The target is a PadR family transcriptional regulator from Streptomyces. Its site combines helices, strands and loops, and the binder is an antibody Fv.

Target sequence: MTLPTITVLDVLANSAGENIHGLEICSRAHLGTGTVYPMLSRLEKAGLVSARWEDDQTWQEAANEEWRPRRRYYEITGAGKVALTESQQKPKFRARTAQAEDV

Starting Fv: VH: EVQLVQSGAEVKKPGESLKISCKGSGYKFEDHLIGWVRQMPGKGLEWMGDINSQDTKATYSEKFKVQVTISADKSISTAYLQWSSLKASDTAMYYCARVEYDYYRDKLALIFYWGQGTLVTVSS VL: DIVMTQTPLSLSVTPGQPASISCRSSQSLVDSDGDINLHWYLQKPGQSPQLLIYKASNRRSGVPDRFSGSGSGTDFTLKISRVEAEDVGVYYCSQTDEYPVTFGQGTKVEIK

Predicted complex (target, then binder):
Amino acid sequence: MTLPTITVLDVLANSAGENIHGLEICSRAHLGTGTVYPMLSRLEKAGLVSARWEDDQTWQEAANEEWRPRRRYYEITGAGKVALTESQQKPKFRARTAQAEDV
Amino acid sequence: EVQLVQSGAEVKKPGESLKISCKGSGYKFEDHLIGWVRQMPGKGLEWMGDINSQDTKATYSEKFKVQVTISADKSISTAYLQWSSLKASDTAMYYCARVEYDYYRDKLALIFYWGQGTLVTVSS
Amino acid sequence: DIVMTQTPLSLSVTPGQPASISCRSSQSLVDSDGDINLHWYLQKPGQSPQLLIYKASNRRSGVPDRFSGSGSGTDFTLKISRVEAEDVGVYYCSQTDEYPVTFGQGTKVEIK
């Protein structure tokens, strides 16, 4: 795994029980939307994160005050936690170069 | 209250540089794009480009891509539109707008808020 | 770029009478999620544009119910059931289906 991917998984692991969406992940990870959103798509396909839509009632109440797109919330999965733990115990991925991971 | 406040009117000569500003308040600046719209005298609205406030990456309409530079300073919640060398044909009203962007679908969703406009006059 | 064509370009209306503005796009504005990415703006004299209708038919909060939007695909209509003096200005349709955002030429609405 690349360093940006480890960073995002770490943000999600420290956000357990929260409703965290992509922009907040960007903010906490200090990564841009052009990096984070494609990564979240790949991690979801790989089963390392899961995602769900904001419920309709919450969105309608927020949008009635100030319209915005419906949010997508992300969580780290059990497989994601295992992958994160293994990456942190094997710093050789961290010591080489930041590269796109093969997930 | 969401507000977009633009810098004041400018009177310039051809060949001069110019940087106009749009300051956002009442919202988290980095959560939204800022777009720039030109309105030539007596004419309609033209999308010039926009900037993602979080990573400061600008996207341009093809027509404006080499004519202007769009930038932002998120520490002061401000976007900029800049010319290195003005032409008389740059005489127009310039609006900034806060863009509701759907990052999951990677597309502009809606524009709810507009700045008051900055009149730029370029004359010899 | 998606071309947006408005008709008429100018409209002179007796107060209290209806008005109708047509907008056509050079391609469908319905996306894969079924959203209709067509919006209507009013620019009153000396003011910034303000959103009236979004996603073809949804009124922005605070917009009077005499304004209604309809249409899908490439053909759209804005109707004002009874024109009032405060409705004077230039009406623009706009699309956000494909970058860049494009606007119709505008329809100037006046009271006669």

On the target, the site runs from Leu23, Thr33 and Tyr37 in helices to Trp53 and Arg72 in strands and a loop bearing Glu66, Trp67 and Pro69. Numbering is sequential along each chain. All structures and outcomes here come from computation, not experiment. Each mutant is compared with its parent, the best design so far.

Q: Heavy-chain Tyr103, in CDR-H3, rests against target Leu23, Thr33 and Tyr37. Suppose leucine takes its place. Would that be an upgrade?

A: No, a large predicted downgrade. The mutant cannot be placed reliably on the target, which suggests this patch needs a broad aromatic ring.

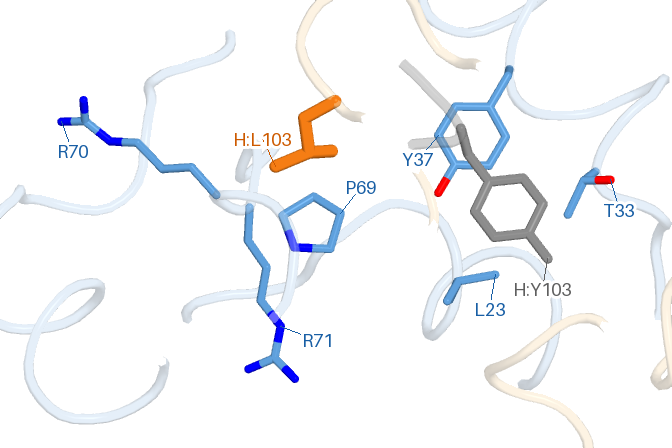
Leucine (orange) in place of heavy-chain Tyr103 (gray), overlaid on the parent's pose, with target residues including Leu23, Thr33 and Tyr37 in blue. In every panel, a dashed line is a polar contact in that particular model; the text follows the consensus of the predictions, so the two can differ.

Q: Heavy-chain Glu100 touches target Trp67 and sits near the like-charged Glu66. What does tyrosine in its place do?

A: It impairs predicted binding. The ring meets target Pro69 instead, and heavy-chain Asp102 loses that contact. The disturbed packing may outweigh any relief from repulsion.

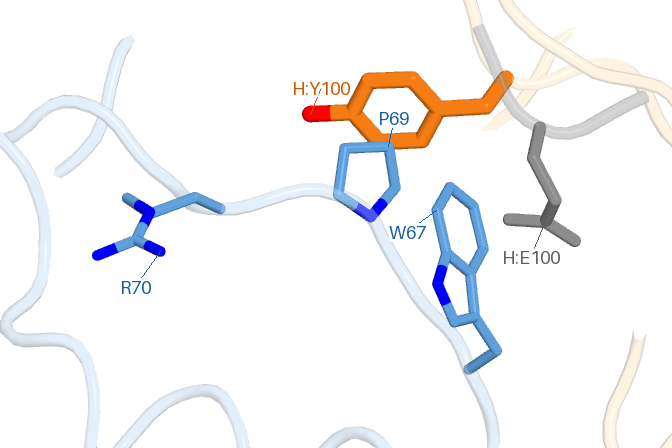
Tyrosine in place of heavy-chain Glu100, with target Trp67, Pro69 and Arg70.

Q: Is phenylalanine in place of heavy-chain Tyr103, against target Leu23, Thr33 and Tyr37, an upgrade or a downgrade?

A: A predicted upgrade, and this becomes the parent. The ring keeps its partners, while heavy-chain Lys28 gains a hydrogen bond to target Ser27. This largely nonpolar patch probably prefers a ring without a hydroxyl.

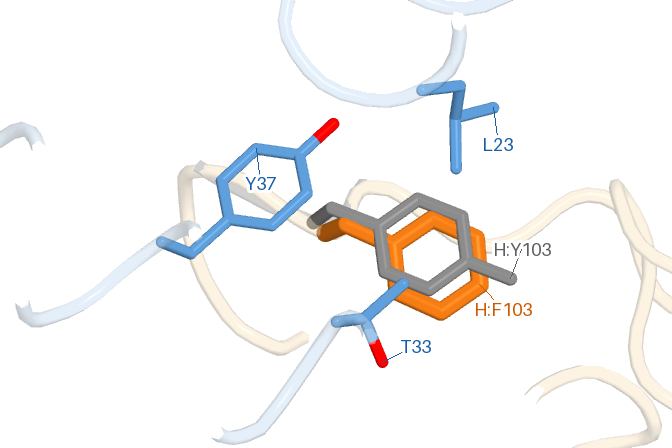
Phenylalanine in place of heavy-chain Tyr103, with target Leu23, Thr33 and Tyr37.

Q: Heavy-chain Gln54, in CDR-H2, only grazes target Cys26, Leu31, Gly32 and Thr33. Would asparagine there be an upgrade?

A: No, more of a wash in the prediction, so glutamine stays. Asparagine settles against target Thr33 and hydrogen-bonds to its backbone, perhaps only repaying the cost of shedding water.

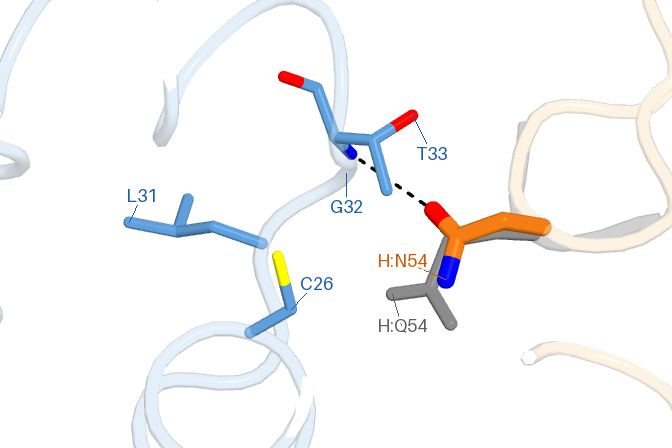
Asparagine in place of heavy-chain Gln54, with target Cys26, Leu31, Gly32 and Thr33.

Q: Heavy-chain Tyr101 just brushes target Pro69. What does lysine in its place do?

A: It leaves predicted binding about unchanged. Lysine is equally peripheral, and the bond from heavy-chain Lys28 to target Ser27 disappears at little apparent cost. The parent stays.

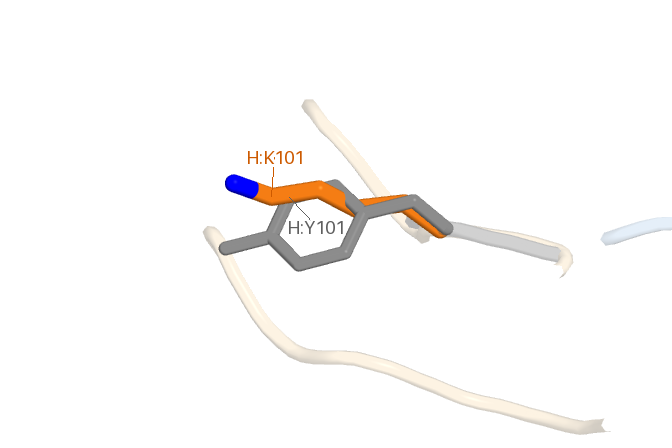
Lysine in place of heavy-chain Tyr101, with no target residue near enough to draw.

Q: Heavy-chain Asp31, in CDR-H1, contacts target Leu23, while heavy-chain Tyr101 skims target Pro69. Is glutamate in place of Asp31, with tryptophan in place of Tyr101, an upgrade or a downgrade?

A: A predicted downgrade. Both contacts persist, but heavy-chain Lys28 and Tyr113 lose hydrogen bonds to target Ser27 and Glu66, respectively. Added bulk may shift the neighbours, though neither swap can be singled out.

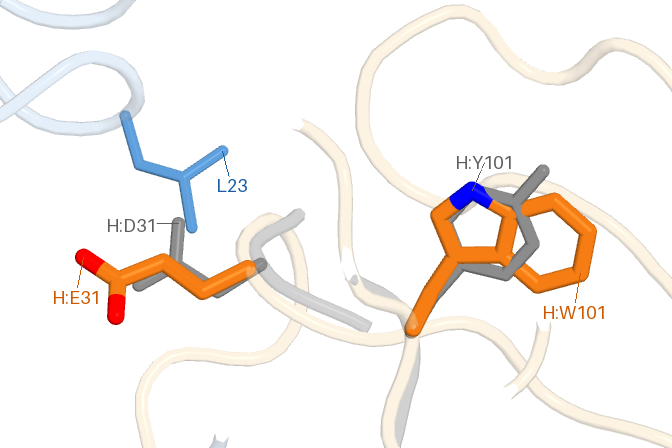
Glutamate and tryptophan in place of heavy-chain Asp31 and Tyr101, with target Leu23.

Q: Heavy-chain Arg98 forms a salt bridge with target Glu66. Suppose serine replaces it. Would that be an upgrade?

A: No, a computed downgrade. Serine makes no lasting target contact. Heavy-chain Phe112 now meets target Glu66, and heavy-chain Lys28 loses its hydrogen bond, but the missing charge pair is the likely cause.

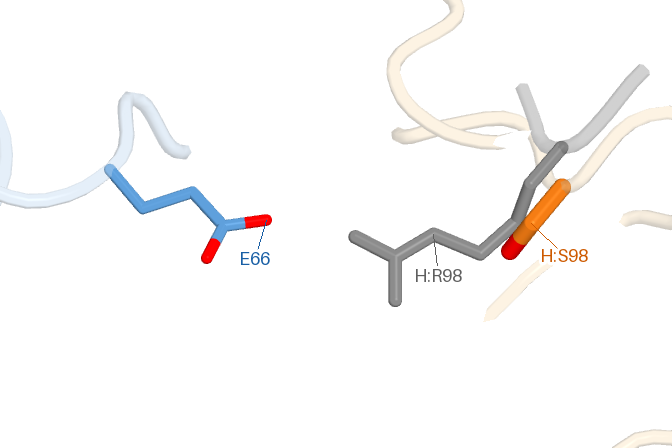
Serine in place of heavy-chain Arg98, with target Glu66.

Q: Heavy-chain Leu110 and light-chain Tyr54, a framework residue, both lie against target Trp67. What does phenylalanine in place of Leu110, with leucine in place of Tyr54, do?

A: The pair impairs modelled binding. Both new residues still touch Trp67, so the contacts neither explain the loss nor show which swap causes it.

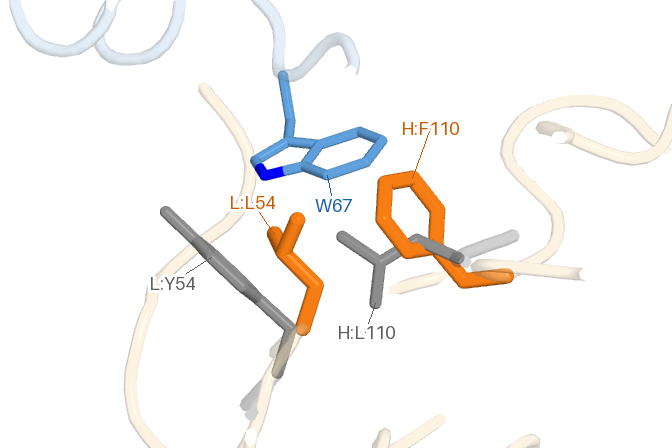
Phenylalanine in place of heavy-chain Leu110 and leucine in place of light-chain Tyr54, with target Trp67.

Q: Heavy-chain Arg98 pairs with target Glu66, and heavy-chain Asp102 leans on target Pro69. Is lysine in place of Arg98, with valine in place of Asp102, an upgrade or a downgrade?

A: A large predicted downgrade. Valine keeps the proline contact, but lysine, although positive, loses the salt bridge. Its shorter reach may be responsible, though valine could contribute.

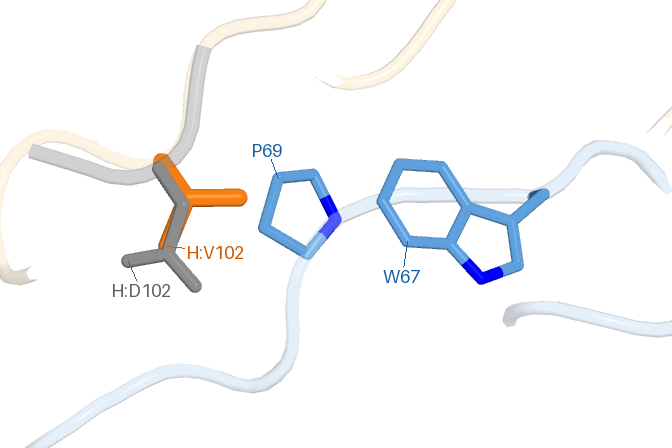
Valine in place of heavy-chain Asp102, with target Trp67 and Pro69.

Q: Heavy-chain Ala109 touches target Trp67. Suppose valine is swapped in. Would that be an upgrade?

A: No, a predicted wash, and alanine stays. Valine meets the same tryptophan, so its extra carbons seem tolerated but add little.

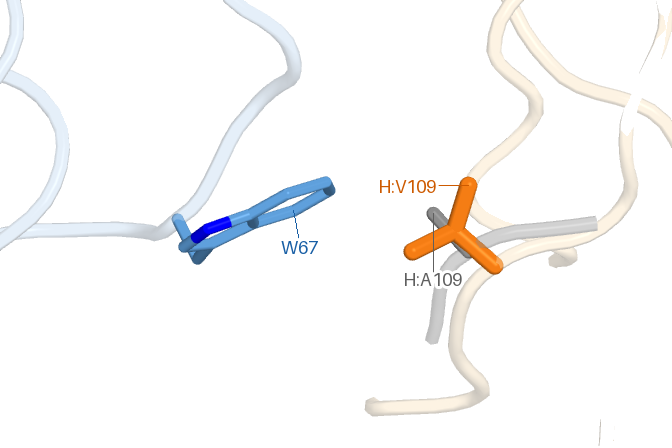
Valine in place of heavy-chain Ala109, with target Trp67.

Q: What does tryptophan do in place of heavy-chain Glu100, which lies against target Trp67 and near Glu66?

A: It impairs predicted binding. Tryptophan spreads across target Trp67, Arg68 and Pro69 and hydrogen-bonds to the Trp67 backbone. However, heavy-chain Asp102 and Tyr113 lose their packing with target Pro69 and Glu66. Like tyrosine here, it probably crowds its neighbours.

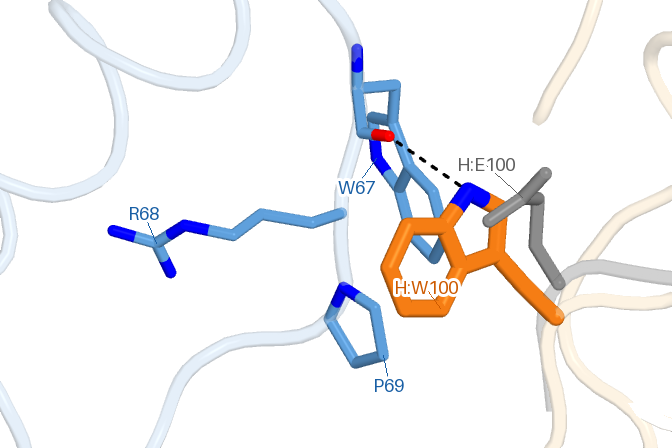
Tryptophan in place of heavy-chain Glu100, with target Trp67, Arg68 and Pro69.

Q: Is methionine in place of heavy-chain Leu110, which contacts target Trp67, an upgrade or a downgrade?

A: Neither; the prediction is a sideways move, and leucine stays. Methionine keeps that contact, and heavy-chain Phe112 reaches target Glu66. A similarly sized nonpolar side chain apparently serves as well.

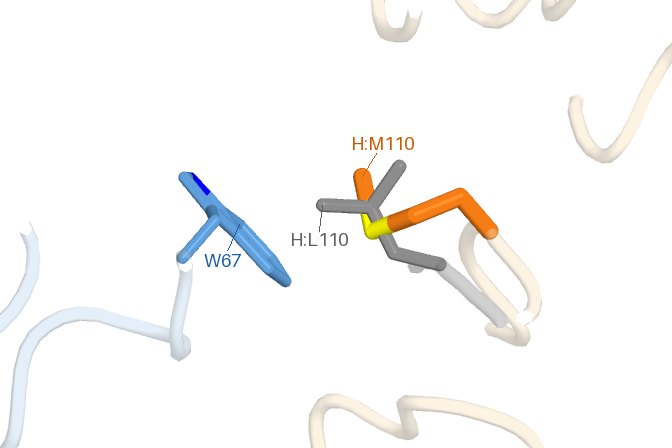
Methionine in place of heavy-chain Leu110, with target Trp67.

Q: Heavy-chain Gln54 skims target Thr33 and its surroundings, while heavy-chain Ile111 has no stable target contact. Would serine in place of Gln54, with valine in place of Ile111, be an upgrade?

A: Yes, a predicted upgrade, and both swaps enter the parent. Serine hydrogen-bonds to the backbone and side chain of target Thr33, while valine remains unengaged. Those bonds are a plausible reason, but the swaps are not tested separately.

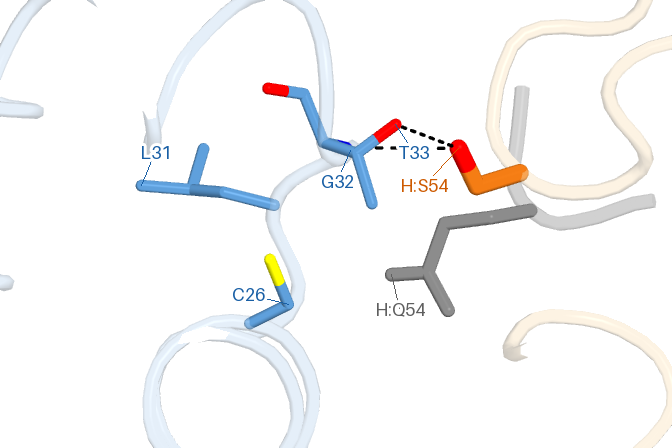
Serine in place of heavy-chain Gln54, with target Cys26, Leu31, Gly32 and Thr33.

Q: Heavy-chain Phe103 covers target Leu23, Thr33 and Tyr37, and heavy-chain Phe112 meets target Glu66 and Trp67. What does tyrosine in place of Phe103, with glutamine in place of Phe112, do?

A: It leaves computed binding about level, so the parent stands. Tyrosine keeps the ring's contacts, and glutamine hydrogen-bonds to the target Trp67 backbone. Since tyrosine ranks below phenylalanine in the earlier comparison, the swaps may offset each other.

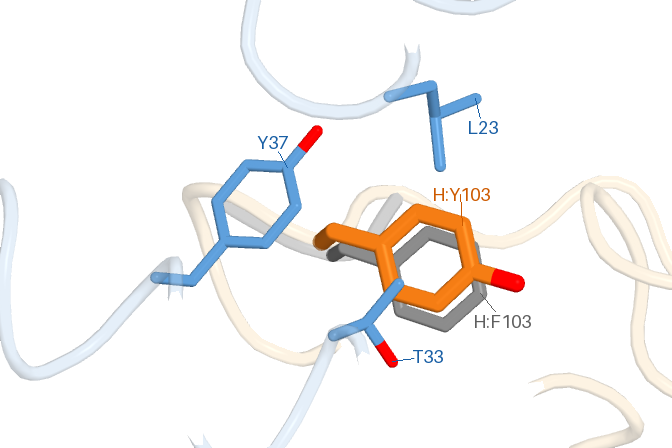
Tyrosine in place of heavy-chain Phe103, with target Leu23, Thr33 and Tyr37.

Q: Heavy-chain Tyr104 lies against target Trp53 and Arg72, and heavy-chain Arg105 grazes that tryptophan. Is glutamine in place of Tyr104, with aspartate in place of Arg105, an upgrade or a downgrade?

A: A large predicted downgrade, with no dependable arrangement of the complex. Losing the ring, reversing the charge, or both could be responsible.

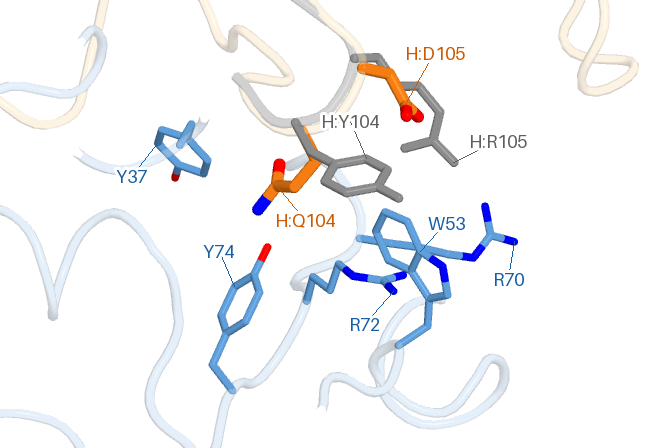
Glutamine and aspartate in place of heavy-chain Tyr104 and Arg105, with target residues including Trp53, Arg72 and Tyr74.

Q: Heavy-chain Ser54 hydrogen-bonds to target Thr33, and heavy-chain Tyr101 brushes target Pro69. Would tyrosine in place of Ser54, with tryptophan in place of Tyr101, be an upgrade?

A: No, a large predicted downgrade. Tyrosine lies against target Leu31 and Gly32, bonding to the glycine backbone, while tryptophan stays peripheral. The bonds from heavy-chain Ser54 and Asn52 to target Thr33 vanish, a likely cause, although tryptophan may share the blame.

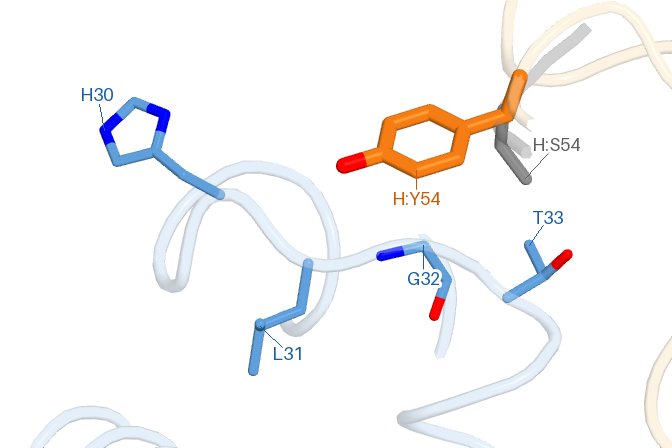
Tyrosine in place of heavy-chain Ser54, with target His30, Leu31, Gly32 and Thr33.

Q: Heavy-chain Phe112 rests on target Glu66 and Trp67. Is glutamine in its place, alone, an upgrade or a downgrade?

A: A predicted upgrade, and it is kept. Glutamine trades the ring's packing for a hydrogen bond to the target Trp67 backbone. An amide probably suits this polar stretch better, which supports the idea that tyrosine at heavy-chain 103 masks the gain in the paired mutant.

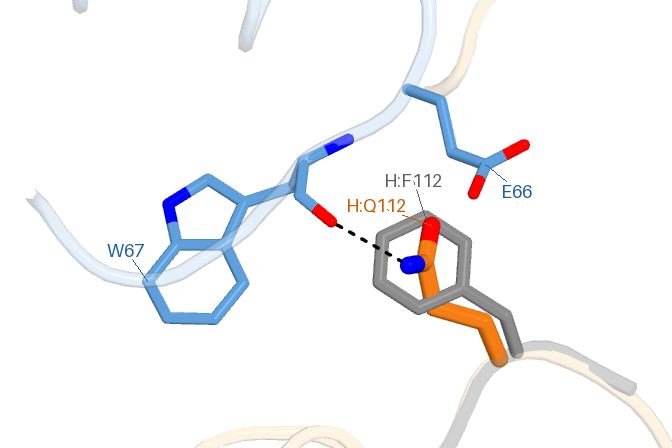
Glutamine in place of heavy-chain Phe112, with target Glu66 and Trp67.

This mutant is the best overall, carrying heavy-chain Ser54, Phe103, Val111 and Gln112. It ranks far above the start, and its interface is confidently predicted.

Final Fv: VH: EVQLVQSGAEVKKPGESLKISCKGSGYKFEDHLIGWVRQMPGKGLEWMGDINSSDTKATYSEKFKVQVTISADKSISTAYLQWSSLKASDTAMYYCARVEYDFYRDKLALVQYWGQGTLVTVSS VL: DIVMTQTPLSLSVTPGQPASISCRSSQSLVDSDGDINLHWYLQKPGQSPQLLIYKASNRRSGVPDRFSGSGSGTDFTLKISRVEAEDVGVYYCSQTDEYPVTFGQGTKVEIK

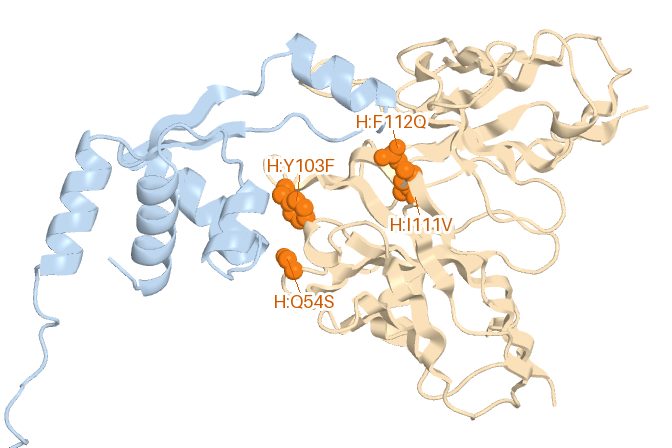
The final complex, with the target pale blue, the binder pale orange and side chains that differ from the start as orange spheres.

So what does this target want? The predictions favor phenylalanine at heavy-chain 103 against target Leu23, Thr33 and Tyr37, and arginine at heavy-chain 98 opposite target Glu66. On the less direct evidence of paired swaps, they favor heavy-chain Tyr104 against target Trp53 and Arg72, and a small serine at heavy-chain 54, joining heavy-chain Asn52 in bonding to target Thr33.

Around target Trp67, they favor a backbone hydrogen bond from heavy-chain Gln112, with modest nonpolar side chains at heavy-chain 109 and 110 and light-chain Tyr54 retained. They disfavor removing the ring at heavy-chain 103, breaking the salt bridge, and placing bulky aromatics at heavy-chain 100 and probably 54, where new contacts come at the expense of existing ones.